Side-chain changes in a nanobody directed at the nucleoid-associated protein JN11_02928

The target is the nucleoid-associated protein JN11_02928 from Bacteroidota.

Target sequence: MFDKLMEAQQKAGEVKNRLDAITVTGTAEGGKITVTANGNKVVQSVTIEDAFFKDADKEELEELLAIAINKAMEQADNVSQSEMAAMTKEMFGGMGGLF

Starting nanobody (VHH) binder, numbered sequentially along the chain: QVQLQESGGGLVQAGGSLRLSCAASGRLSLFNKVGWYRQAPGKERELVATIRSSGSLKYADSVRGRFTIARDNAKNTVYLQMNSLNPEDTAVYYCNARIIDLRENRIEDYWGQGTQVTVSS

All binding outcomes here are computed from the interfaces of predicted structures, and nothing is measured.

The first round makes the change I100→R in the binder's CDR3, where the isoleucine rests against target E63. Predicted affinity falls sharply, and the starting sequence remains the working design. The variant cannot be placed reliably on the target. Although arginine might seem a natural partner for glutamate, this position may need a compact, nonpolar side chain.

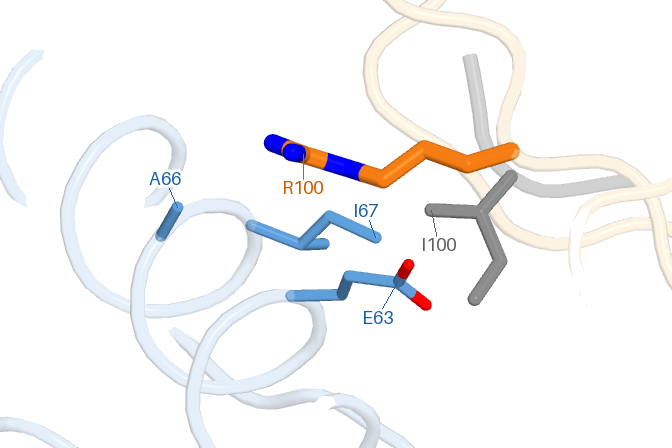
Binder change I100→R, with the old side chain in gray, the new one in orange and target E63, A66 and I67 in blue. Throughout, dashed lines are the polar contacts of just the one model drawn; the discussion ignores those that don't recur across predictions.

Round 2 tests N32→L in CDR1, at an asparagine that only grazes target E63. The result is a steep fall in predicted affinity, and the change is dropped. No dependable binding mode emerges. So faint a contact does not explain the loss, though the asparagine may help shape its own loop.

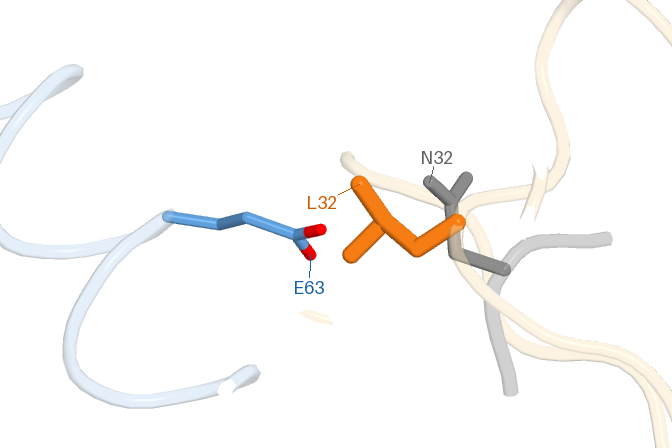
Binder change N32→L beside target E63.

In round 3, S56→R replaces a CDR2 serine that scarcely reaches target E59. Predicted affinity rises, and R56 enters the working design. The arginine forms salt bridges with target D57 and E59 and also lies against E59. Its length probably carries a positive charge to acidic groups that serine is too short to engage.

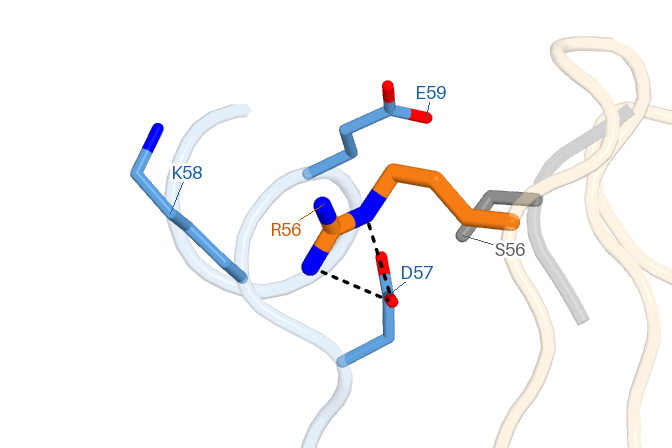
Binder change S56→R with target D57, K58 and E59.

Round 4 introduces L102→F in CDR3, where the leucine sits against target E63 and I67. Predicted affinity falls, so leucine stays. The phenylalanine keeps both partners and adds target A66, but binder K33 no longer packs against target E60, and target D57 loses its packing with binder R52 and its salt bridge with binder R56. The larger ring seems to fit at the expense of CDR1 and CDR2.

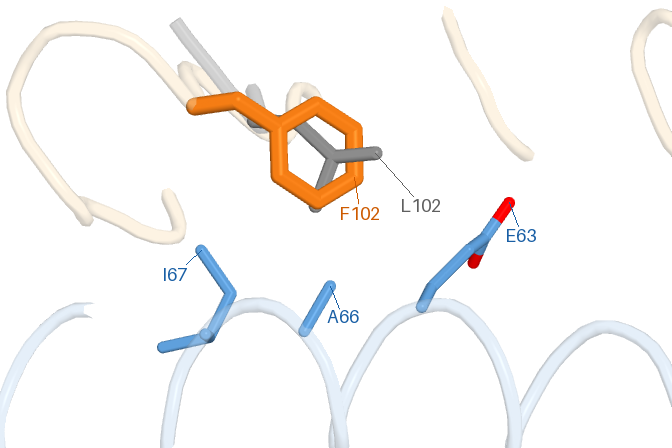
Binder change L102→F among target E63, A66 and I67.

Round 5 combines R56→Y + N105→D. The arginine pairs with target D57 and E59, while the CDR3 asparagine hydrogen-bonds to target N70. Together the changes bring a large fall in predicted affinity, and neither is kept. There is no trustworthy model of the complex. Removing a positive charge and adding a negative one could each be costly on an acidic surface, but their effects cannot be separated.

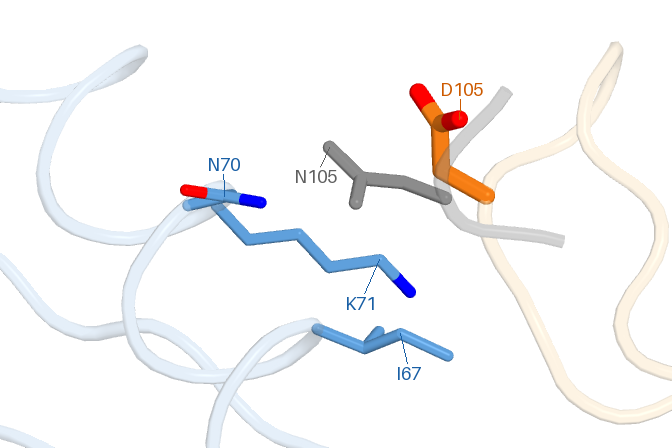
Binder change N105→D near target I67, N70 and K71, with the variant laid onto the earlier design's pose.

With L102→Y, round 6 returns to the leucine that contacts target E63 and I67. Predicted affinity falls a long way, leaving the working design as it is. Tyrosine retains only the packing on I67, and the CDR1 and CDR2 contacts lost with phenylalanine disappear again. Aromatic bulk is the likely shared problem, and the hydroxyl may make the fit poorer still.

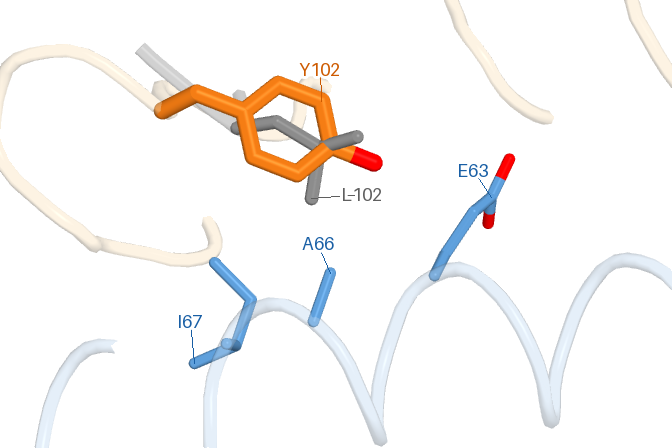
Binder change L102→Y with target E63, A66 and I67.

Round 7 applies N32→R + L102→Y, replacing the asparagine that brushes target E63 and the leucine lying on target E63 and I67. Predicted affinity falls, and the pair is set aside. The binder shifts, with R32 still only grazing E63 and Y102 resting on I67. Binder R98, I100 and N105 gain packing on target E60, L64 and A28, respectively. Meanwhile binder K33 loses its packing on target E60, and the salt bridges from binder R52 to target E63 and from binder R56 to target D57 break. The fall is smaller than with L102→Y alone, so R32 may partly compensate, perhaps through the altered pose.

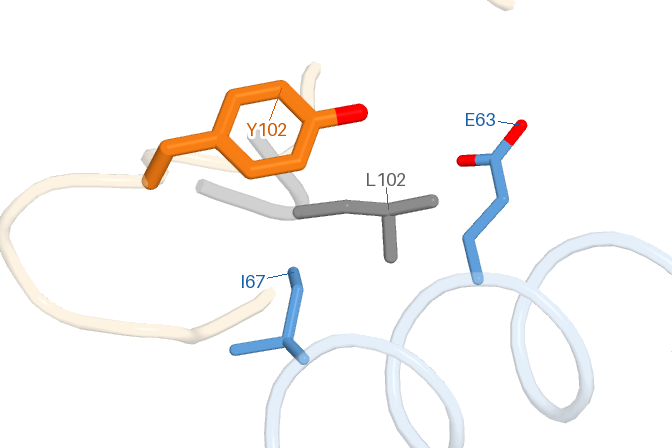
Binder change L102→Y beside target E63 and I67, with the old binder laid onto the new pose.

Round 8 repeats I100→R, now with R56 present, at the isoleucine that leans on target E63. Once more predicted affinity falls steeply, and isoleucine is retained. No credible pose is found, which suggests that the added CDR2 salt bridges cannot offset an arginine here.

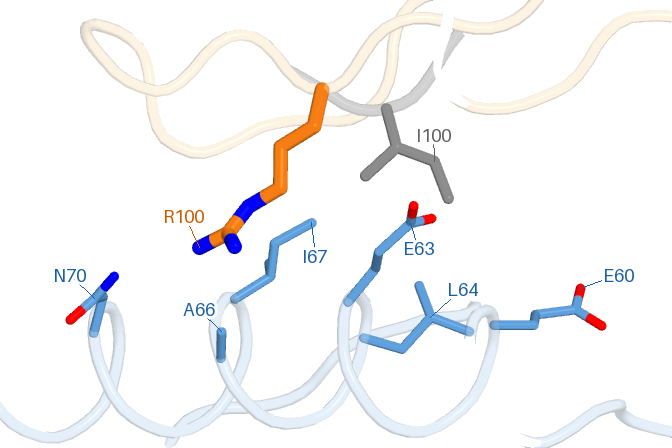
Binder change I100→R with target E60, E63, L64, A66, I67 and N70.

In round 9, I100→R + N105→A alters both the residue packed against target E63 and the one hydrogen-bonded to target N70. The fall in predicted affinity is large, and both changes are discarded. The binder's placement is uncertain. Because I100→R does this alone, the round says little about the alanine.

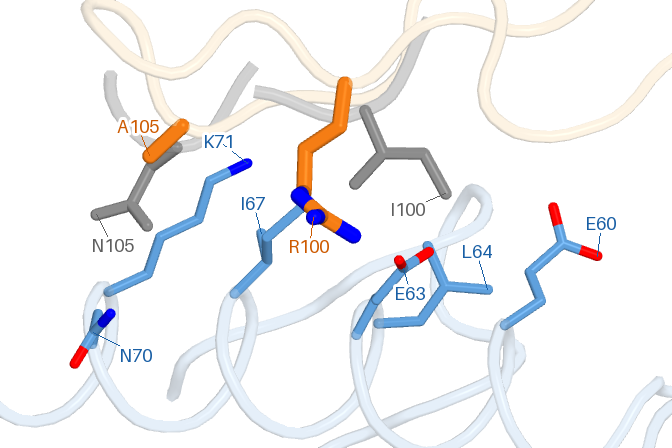
Binder changes I100→R + N105→A near target E60, E63, L64, I67, N70 and K71, with the variant laid onto the earlier design's pose.

Round 10 makes I100→H, putting an imidazole ring where isoleucine meets target E63. Predicted affinity falls far below that of the working design, which stands. Histidine hydrogen-bonds to E63 and packs against it and target L64. However, binder K33 loses its packing on target E60, and binder R56 gives up both its salt bridge to target D57 and its packing on target E59. Making room for the ring apparently disturbs the other loops.

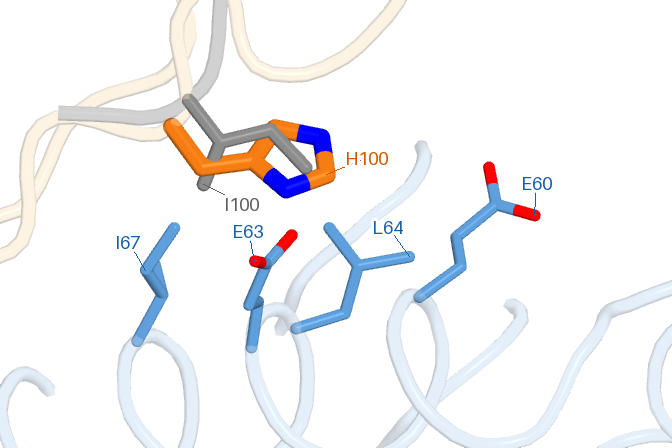
Binder change I100→H among target E60, E63, L64 and I67.

Round 11 tries I100→N, exchanging the same nonpolar neighbor of target E63 for an amide. Here predicted affinity falls, and the change is not adopted. Asparagine packs against E63 and hydrogen-bonds to it, and binder R52 gains a salt bridge to target E60. Packing is lost between binder R56 and target E59, and between binder I107 and target I67. Asparagine's smaller size may explain why it costs less than histidine or arginine, yet the new polar bonds do not seem to repay the lost fit.

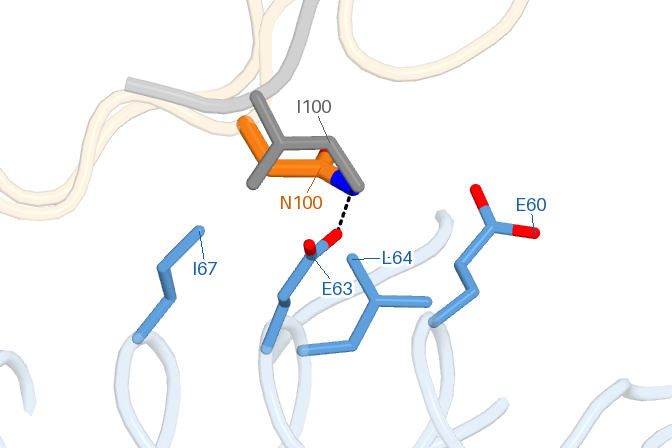
Binder change I100→N among target E60, E63, L64 and I67.

In round 12, R56→K replaces the arginine that bridges target D57 and E59 and packs along the latter. Predicted affinity falls, so arginine remains. The lysine only skims target D57 and K58, and binder R52 also loses its packing and salt bridge with D57. Charge alone appears insufficient, probably because arginine's broad guanidinium group can span neighboring carboxylates in a way that lysine's amine cannot.

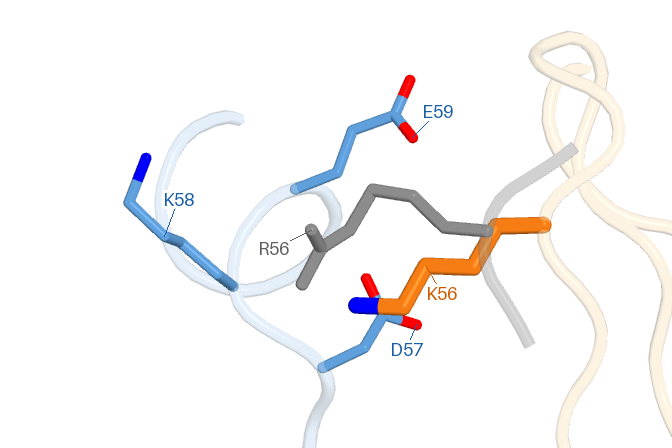
Binder change R56→K with target D57, K58 and E59.

Round 13 makes K33→R in CDR1, where the lysine lies against target E60 and forms a salt bridge with it. A rise in predicted affinity follows, and R33 joins R56 in the working design. Arginine preserves both interactions, while binder R52 gains its own salt bridge to E60. The benefit may come from a better arranged charge network around that glutamate.

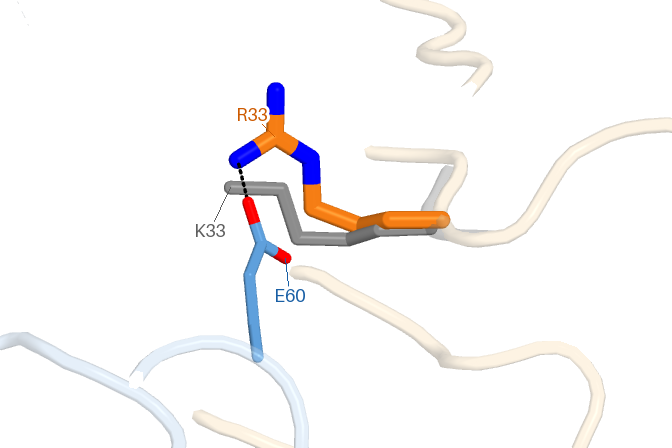
Binder change K33→R beside target E60.

Round 14 pairs S54→A + N105→S, at residues that hydrogen-bond to target E59 and N70, respectively, with the asparagine also packed against N70. Predicted affinity falls heavily, and neither change goes forward. The variant has no reliable pose. Alanine lacks the bonding hydroxyl and serine may be too short to reach N70, so either change or both could be responsible.

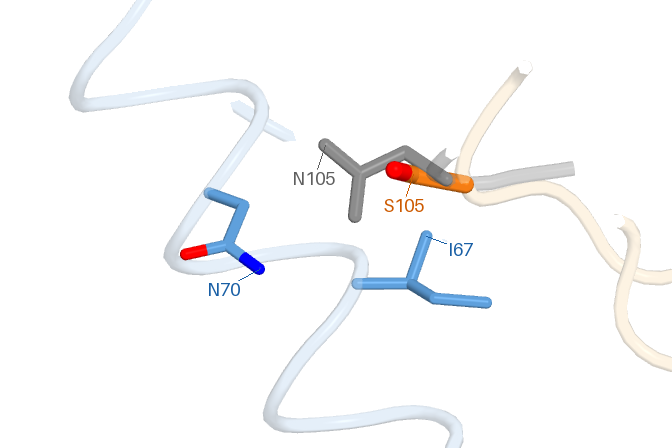
Binder change N105→S near target I67 and N70, with the variant laid onto the earlier design's pose.

Round 15 tests R52→I in CDR2. This arginine forms salt bridges with target D57, E59, E60 and E63 and packs against all but E63. Predicted affinity falls, and R52 is kept. Isoleucine still touches D57 and E59 but cannot pair with their charges. Binder N32 gains a hydrogen bond to target E63, binder I100 trades packing on target E60 for L64, and binder R56 and L102 lose packing on target E59 and E63, respectively. The missing salt bridges are the most plausible cause.

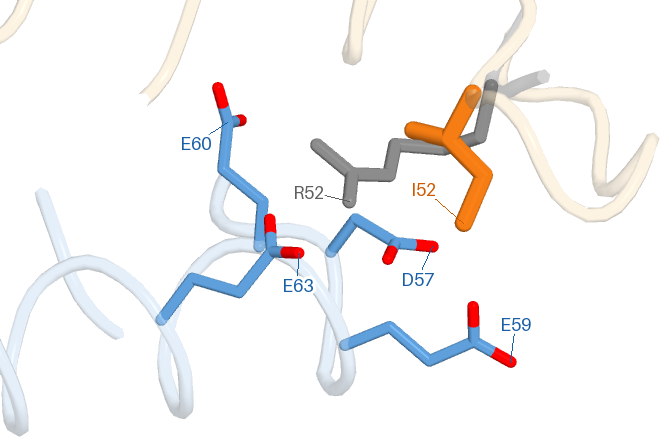
Binder change R52→I with target D57, E59, E60 and E63.

In round 16, R106→T shortens a CDR3 residue that has only glancing contact with target I67. Predicted affinity holds about level, and the working design is unchanged. Threonine is just as marginal a neighbor of I67, suggesting that a positive charge with no acidic partner contributes little.

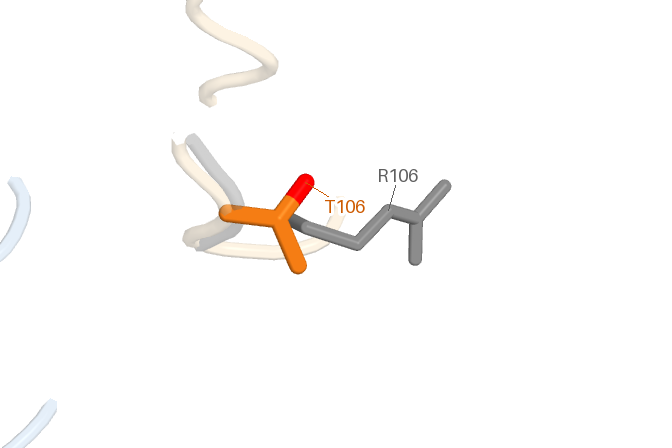
Binder change R106→T, with no target residue close enough to be drawn.

Round 17 brings L102→I to the leucine resting on target E63 and I67. There is essentially no change in predicted affinity, and leucine stays. Isoleucine packs against target E63 and A66 instead, and binder N105 picks up contact with target K71. An aliphatic side chain of the same size seems to be tolerated where aromatic rings are not.

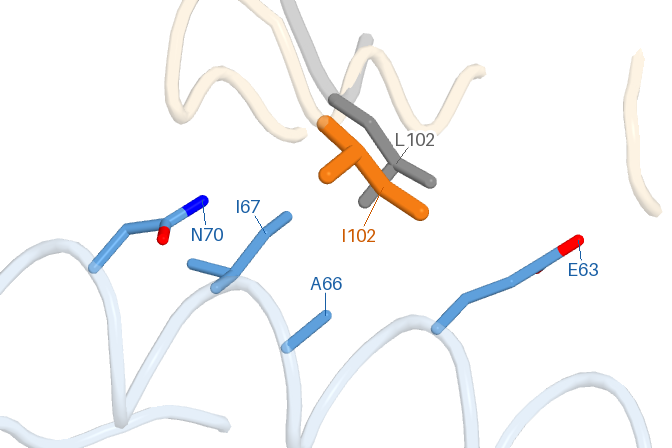
Binder change L102→I with target E63, A66, I67 and N70.

Round 18 makes R98→S at a CDR3 arginine that forms salt bridges with target E29 and E60. Predicted affinity falls sharply, and the change is rejected. No convincing complex is modelled. A short, neutral serine can replace neither bridge, so the arginine probably serves as an anchor.

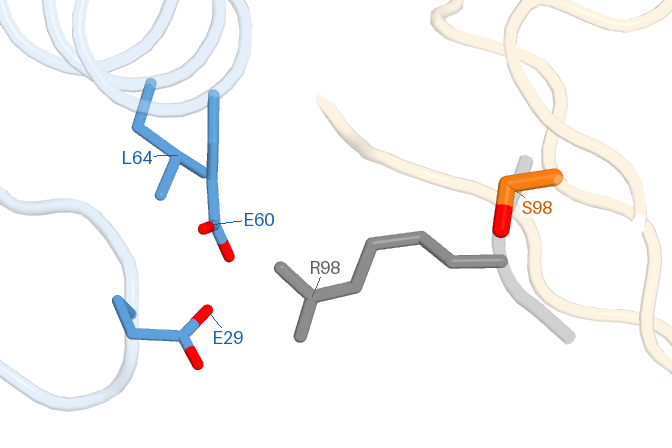
Binder change R98→S with target E29, E60 and L64.

Round 19 combines R106→T + I107→V in CDR3, where the arginine skims target I67 and the isoleucine packs against target L64 and I67. Predicted affinity rises, and both changes enter the working design. T106 remains at the fringe of I67, while V107 only lightly touches target E29, L64 and I67. Since R106→T alone is neutral, the gain likely comes from the valine, by itself or together with threonine. Its lighter contacts do not explain the improvement.

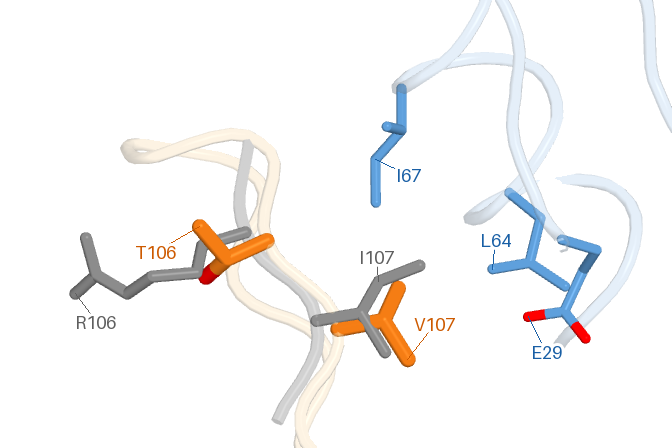
Binder changes R106→T + I107→V with target E29, L64 and I67.

The best design overall carries K33→R + S56→R + R106→T + I107→V. Its predicted affinity is far above that of the start, and its interface is modelled with confidence.

Final binder sequence: QVQLQESGGGLVQAGGSLRLSCAASGRLSLFNRVGWYRQAPGKERELVATIRSSGRLKYADSVRGRFTIARDNAKNTVYLQMNSLNPEDTAVYYCNARIIDLRENTVEDYWGQGTQVTVSS

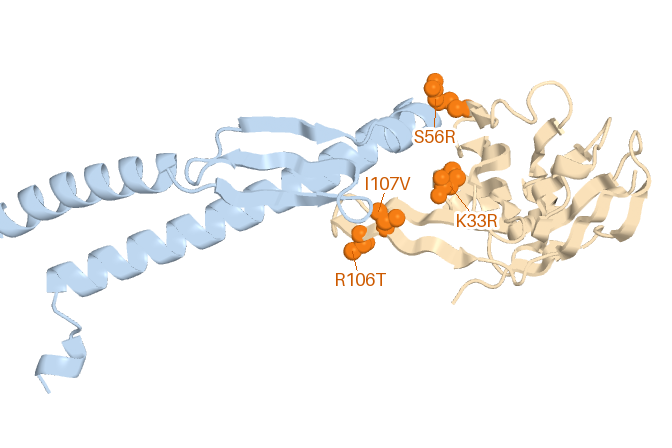
The whole final complex, with the target in pale blue, the binder in pale orange and the side chains that differ from the start as orange spheres.

The predictions favor a binder that meets this target's acidic surface with well-placed arginines. In the final model, binder R52 forms salt bridges with target D57, E59, E60 and E63, binder R98 with target E29 and E60, and binder R33 with target E60. Binder R56 pairs with target D57 and lies along target E59. Arginine does better than lysine at both 33 and 56, whereas the arginine at 106 is dispensable. Hydrogen bonds from binder S54 to target E59 and from binder N105 to target N70 appear worth preserving, though neither position is tested alone. Binder L47 and K58, both untested, rest on target D55, and the lysine also hydrogen-bonds to the backbone of target K54.

Along the target's helical surface at E63, L64 and I67, the predictions favor modest aliphatic side chains in CDR3: isoleucine at 100, leucine or isoleucine at 102, and valine at 107 alongside threonine at 106. They disfavor polar or charged replacements at 100, aromatic rings at 102, leucine at 32 and the loss of the salt-bridging arginines. Above all, they favor side chains that leave the wider charge network intact, since a new local contact often comes with losses in another loop.